Researcher: The target is bacterial glycerol-3-phosphate cytidylyltransferase: MKTIITYGTFDLFHFGHVRLLARLSEMCDQLIVGVSTDEFNAMKGKAAFFSYEQRSEIIAACKYVSKVIPEQNWQQKSTDIEKFDVDVFAIGDDWEGQFDHLKSQCDVLYLTRTDDISTTEIKNNLAVPA

The starting binder is a nanobody: QVQLQESGGGLVQPGGSLRLSCAASGFKVDDYEMSWVRQAPGEGREWVSFIPGPEDPAYYADSVKGRFTIARDNVKNTLYLLMDSLKSDDTAVYYCAKIDIGEDDSPRRYWGQGTQVTVSS

Co-folded model of the target and the binder:
Amino acid sequence: MKTIITYGTFDLFHFGHVRLLARLSEMCDQLIVGVSTDEFNAMKGKAAFFSYEQRSEIIAACKYVSKVIPEQNWQQKSTDIEKFDVDVFAIGDDWEGQFDHLKSQCDVLYLTRTDDISTTEIKNNLAVPA
Amino acid sequence: QVQLQESGGGLVQPGGSLRLSCAASGFKVDDYEMSWVRQAPGEGREWVSFIPGPEDPAYYADSVKGRFTIARDNVKNTLYLLMDSLKSDDTAVYYCAKIDIGEDDSPRRYWGQGTQVTVSS
């Protein structure tokens, strides 16, 4: 069984998120998605429009996702890789090279993001207060 | 305001050592992913090392692994880069970076002014 894990906030779930998850699901038997908790996002200096509970519910409903786990801290990625016997850690290629320390535990895959869509652009287009 | 001020660069002979400092204000270095990048003349920025969080191991580019060490001092709110066994290829302006994670989980990097490291015989 090939397991891929990826992490993110996944706020205002959109087709860019769908395409990312679809691409990953085609490469594995089990896709695990770590969804950032509200507490962890606050530590990172950001707040999502939807709560962790809402964002995790949405991701769990996506047909490409096998399992949702909370992302609660910086150290968790290495621990999760061992706990779930992860074969591939996937992240956006704007992080290129910065997770290569995980290569001792599993493969690291840097993915291109979908052009022309982002949570920030959606919020700006809806005039959502900062 | 986020401010980063690098210091400690200079001229050094091959095989020498330097310690770069990055004094941070407006945020705590322990709360964010922090990194060092460098830019050689006429080239783009190359990442060198980063430390994702307080309990995570540090990571290094292959070109500096075993020679450079990144470290935090949370009391002084300062990031360090300890450089040993310096080579001419290490000549560059070294920048400290704070990494914010945006709403779409892409990194937004805030840079200092840089400090020049020159390795020549």

Where do they meet?

Modeller: The binder's CDR3 lies along target loops carrying T9, K46, W95 and R113, while CDR2 rests against the target's helical residues W74, Q75, Q98 and H101. Numbering is sequential along each chain, with no antibody scheme. Every structure and outcome here comes from prediction rather than measurement.

Researcher: Each step is compared with the reference, the best design so far. What does G102D in CDR3 do?

Modeller: It is predicted to be harmless, with no gain, so the start remains the reference. Glycine and aspartate both hydrogen-bond to target K46 through their backbone, which needs no side chain. Neighbouring binder residues gain bonds to target T120 and D94, without evident benefit.

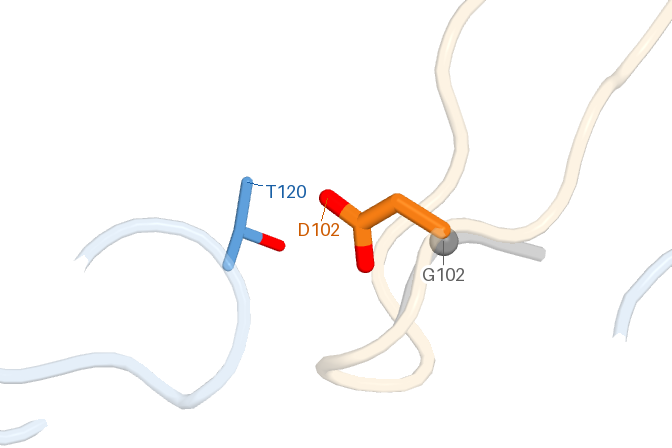
G102D is shown near target T120, with the old residue gray, the new one orange and target residues blue. In every panel, a dashed line is a polar contact in that particular model; the description keeps to bonds found in a majority of the models.

Researcher: And I99T, also in CDR3?

Modeller: This substitution is computed to be strongly favorable and gives the new reference. Both side chains rest against target W95. The smaller, more polar threonine may fit better beside target Q98, but the contacts don't explain so large a gain.

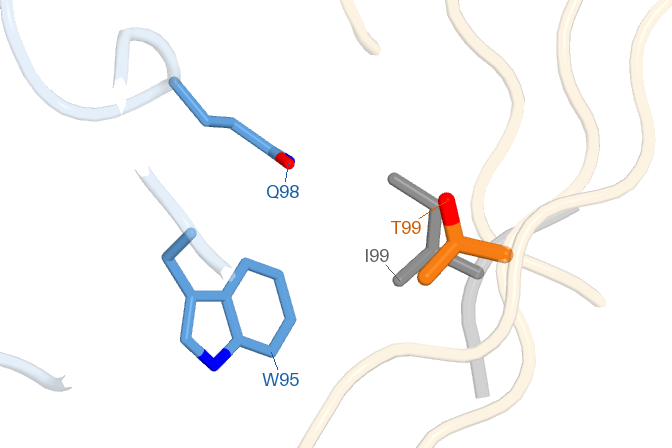
I99T is shown with target W95 and Q98.

Researcher: What about G102L?

Modeller: The design is about as likely to bind, by the model, so glycine stays. Leucine keeps the backbone bond to target K46, and contacts lost elsewhere with target Q75, W95 and T120 carry no apparent cost.

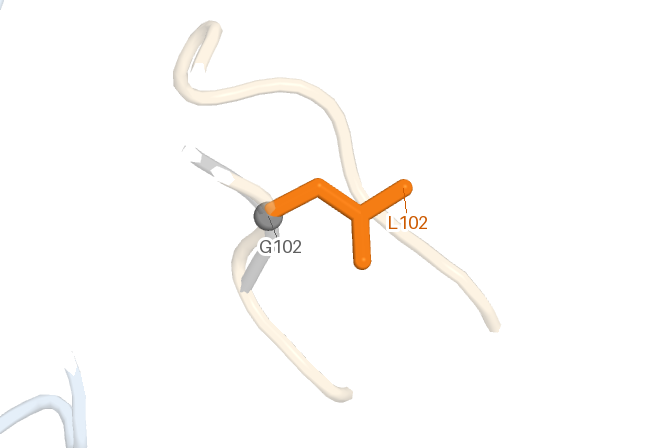
G102L is shown with no target residue close enough to draw.

Researcher: Further along CDR3, how does D105S fare?

Modeller: It is expected to hurt badly and is dropped. In the reference, the aspartate forms salt bridges with target K44 and K46, touches G8 and hydrogen-bonds to T9, while its backbone bonds to target W95. The serine variant has no reliable pose, plausibly because a short, neutral side chain cannot replace that carboxylate.

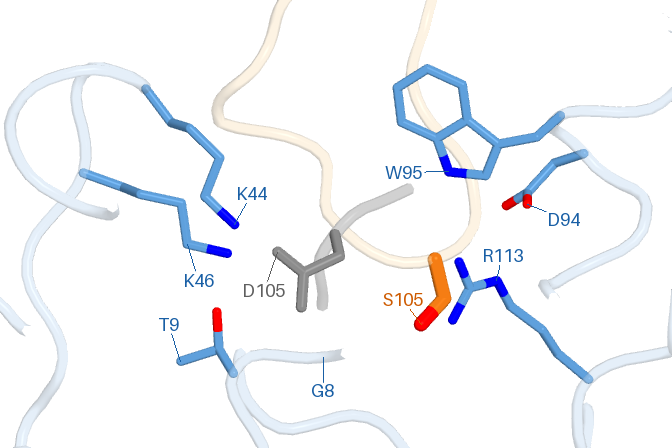
D105S is overlaid on the reference pose, near target T9, K44 and K46.

Researcher: What does P52L do in CDR2?

Modeller: The model makes it less likely to bind, so proline stays. Both residues contact target W74, leaving the cause unclear. Proline's compact ring may help shape the loop.

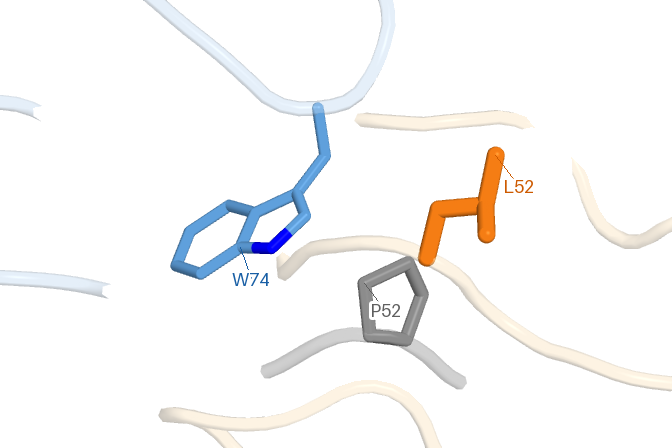
P52L is shown beside target W74.

Researcher: And D105L?

Modeller: It is predicted to be very harmful and is set aside. No dependable pose emerges. Leucine branches much like aspartate, but its hydrocarbon tip can neither pair with the target's lysines nor hydrogen-bond to its T9, which probably accounts for the loss.

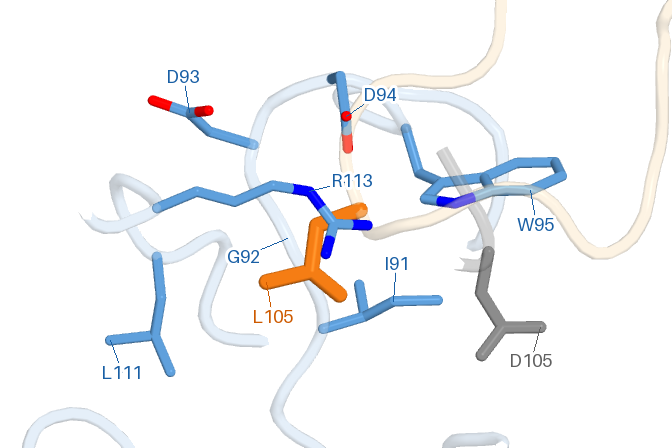
D105L is overlaid on the reference pose, near target D94, W95 and R113.

Researcher: How about F50Q in CDR2?

Modeller: That is computed to be unfavorable, and phenylalanine remains. Its ring lies against target Q98 and H101, whereas glutamine hydrogen-bonds to the Q98 backbone and to H101. Among other shifts, binder D105 loses its salt bridge to target K44. The new bonds apparently fail to repay what is lost, perhaps because polar groups must shed water to form them.

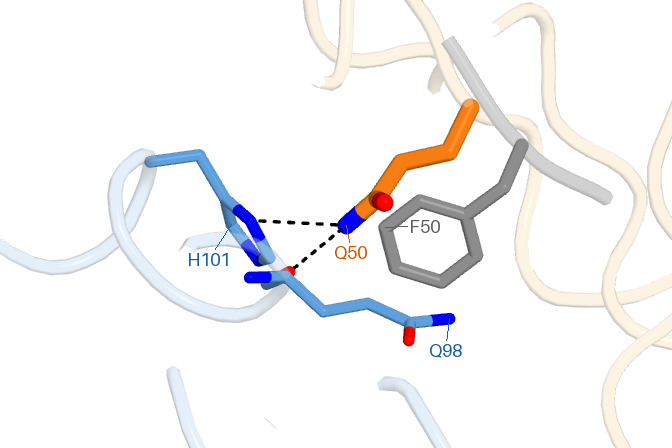
F50Q is shown with target Q98 and H101.

Researcher: What happens with P57Y, in the same loop?

Modeller: It is expected to help, and joins I99T in the reference. Tyrosine sits against target Q75, as proline does. Nearby, binder E55 gains contact with target W74 while binder I101 loses it, and binder D56 gives up its bond to target Q75. Replacing a rigid proline may let the loop settle differently.

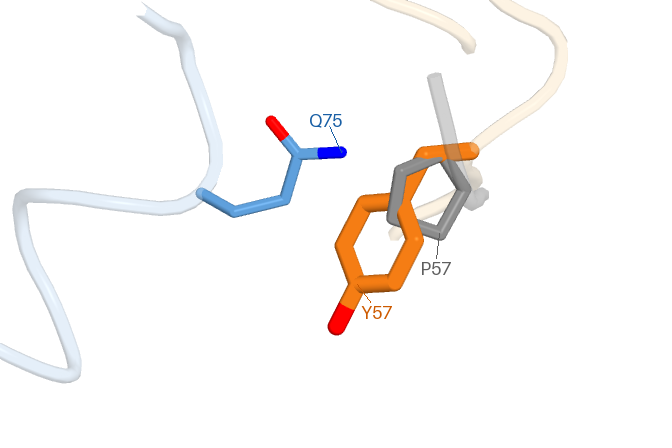
P57Y is shown beside target Q75.

Researcher: What about D105P?

Modeller: By the model, this variant is far less likely to bind, so aspartate stays. It cannot be placed with confidence. Proline removes the carboxylate that engages target T9, K44 and K46, and also constrains the backbone. With serine and leucine faring similarly, the missing carboxylate is the likeliest shared cause.

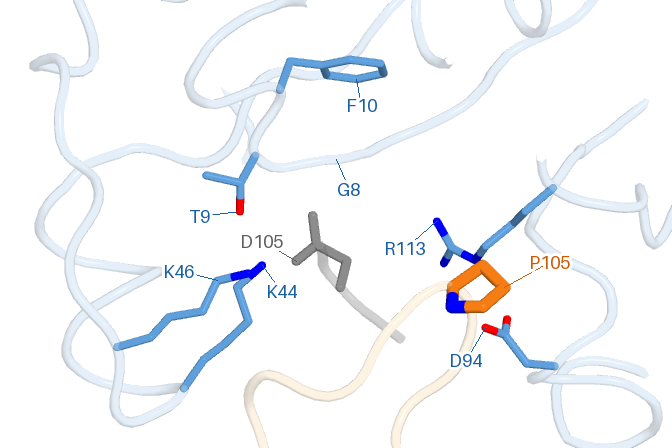
D105P is overlaid on the reference pose, near target T9, K44 and K46.

Researcher: And P107L in CDR3?

Modeller: It is computed to be strongly unfavorable and is not kept. Leucine preserves proline's contacts with target D94 and W95, even adding a backbone bond to D94. However, binder D105 loses its links to target K44 and W95, suggesting that proline holds the loop in a shape that positions the aspartate.

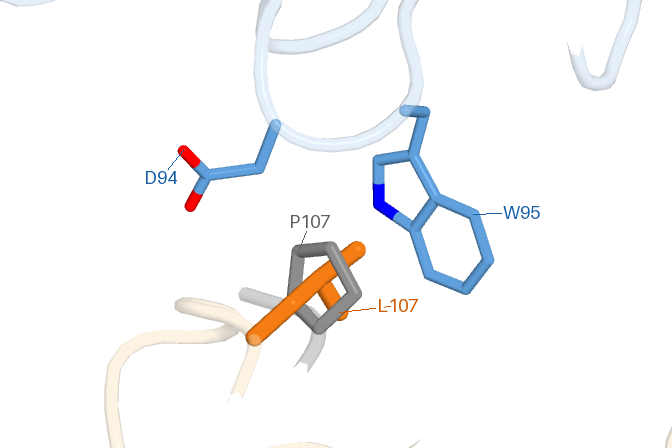
P107L is shown with target D94 and W95.

Researcher: Over in CDR1, what does E33M do?

Modeller: This one is predicted to be helpful and enters the reference. Glutamate hydrogen-bonds to target Q98, while methionine lies against target W74 and W95. A flexible, nonpolar side chain probably suits those tryptophans better than a charge does. Binder I101 also regains target W74, binder E55 moves to target M43, and binder T99 loses touch with target W95.

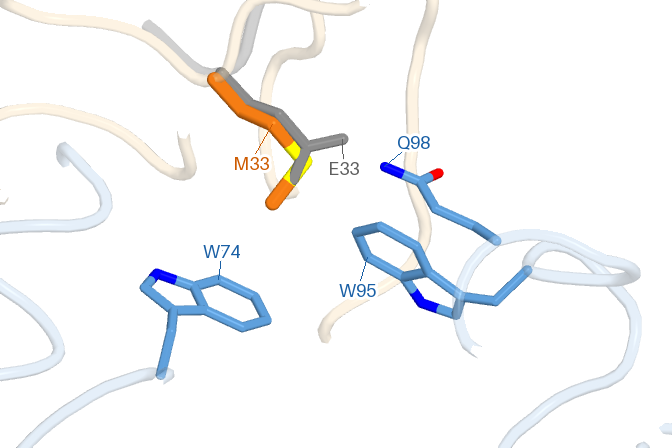
E33M is shown with target W74, W95 and Q98.

Researcher: How does D104W fare in CDR3?

Modeller: It is expected to hurt greatly, so the reference stands. Aspartate touches target S118 and hydrogen-bonds to both the backbone and side chain of target T119, while its own backbone bonds to target R113. Tryptophan instead leans on target G16, H17, L20 and R113. That packing seems a poor substitute for the polar bonds.

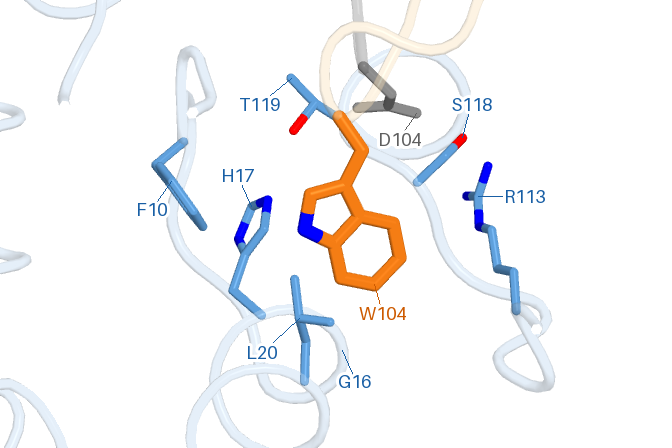
D104W is shown with target H17, L20, R113 and T119 among its neighbours.

Researcher: And D104T?

Modeller: It too is predicted to be very harmful and is discarded. Threonine makes no lasting contact with the target. Since a small replacement also fares badly, bulk alone is an unlikely explanation. The site around target T119 appears to favor aspartate's hydrogen-bond acceptors.

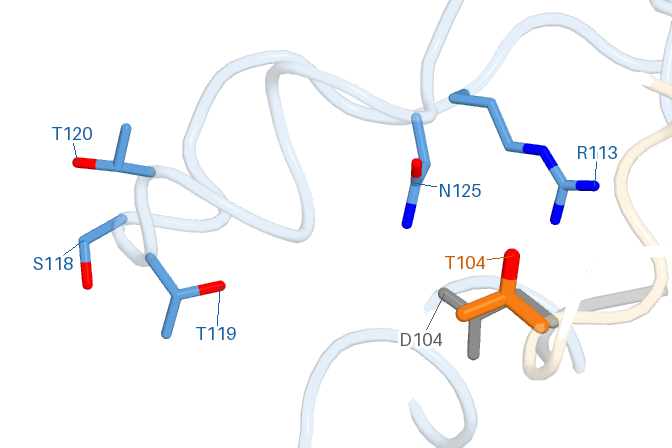
D104T is shown near target R113, S118 and T119.

Researcher: Next door, what about E103P?

Modeller: It is computed to be neutral, and glutamate is retained. Proline gives up the salt bridge to target K123 and the bond to target T120, but keeps the backbone bond to target K46 and touches target T119. This charge seems dispensable, unlike those of the two aspartates that follow it.

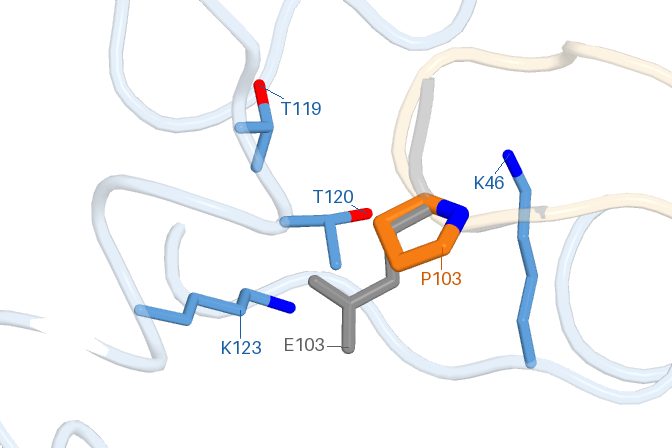
E103P is shown with target K46, T119, T120 and K123.

Researcher: What does D31F do in CDR1?

Modeller: It is expected neither to help nor to hurt, and is not adopted. Aspartate only grazes target M43, and phenylalanine finds no stable partner, so the position appears peripheral.

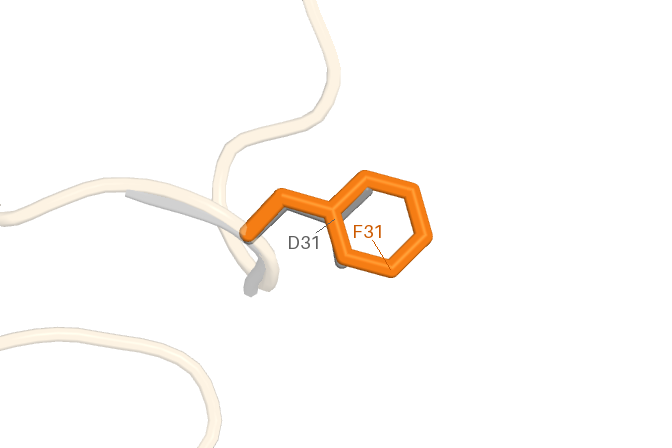
D31F is shown with no target residue near enough to draw.

Researcher: And P54K in CDR2?

Modeller: That substitution is predicted to be harmless, leaving the reference unchanged. Proline just brushes target M43 here, and lysine holds no consistent contact, so there seems little to lose.

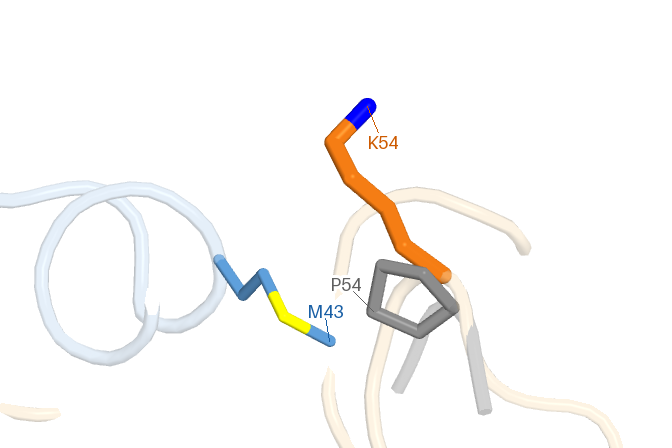
P54K is shown near target M43.

Researcher: What about Y57G?

Modeller: The model finds it about equally likely to bind, and tyrosine stays. Glycine hardly reaches target Q75, where the ring rests. This suggests that the gain from P57Y owes more to removing proline than to adding an aromatic ring, although the two steps use different references.

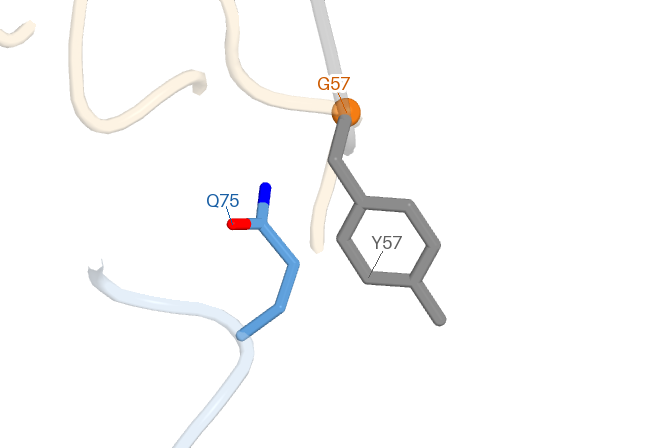
Y57G is shown beside target Q75.

Researcher: Which design comes out best overall?

Modeller: E33M+P57Y+I99T, which by the model is far more likely to bind than the start and has a confidently predicted interface: QVQLQESGGGLVQPGGSLRLSCAASGFKVDDYMMSWVRQAPGEGREWVSFIPGPEDYAYYADSVKGRFTIARDNVKNTLYLLMDSLKSDDTAVYYCAKTDIGEDDSPRRYWGQGTQVTVSS

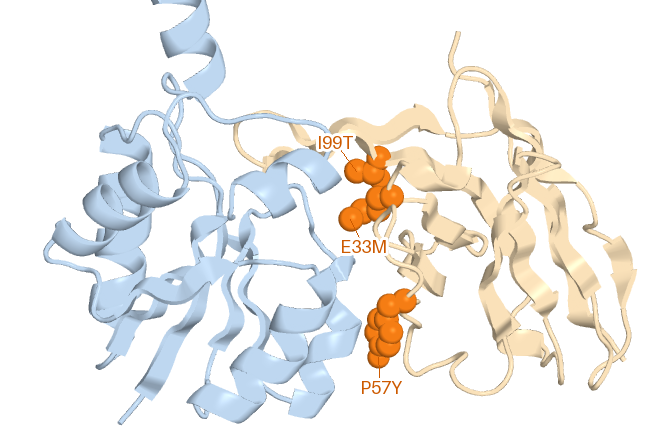
The final complex is shown with the target pale blue, the binder pale orange and the side chains of E33M+P57Y+I99T as orange spheres.

Researcher: So what does this target want from a binder?

Modeller: The predictions favor two aspartates in CDR3: D105 facing target T9, K44 and K46, and D104 bonding to target T119. They also favor proline at binder positions 107 and 52, methionine at 33 against target W74 and W95, and phenylalanine at 50 against target Q98 and H101. Threonine is strongly preferred to isoleucine at binder position 99, for unclear reasons, while 57 accepts tyrosine or glycine and appears better without proline.

Binder positions 31, 54, 102 and 103 tolerate the substitutions tried, without predicted gain. The predictions argue against replacing either key aspartate, putting leucine at 52 or 107, or trading the nonpolar packing at 33 and 50 for hydrogen bonds.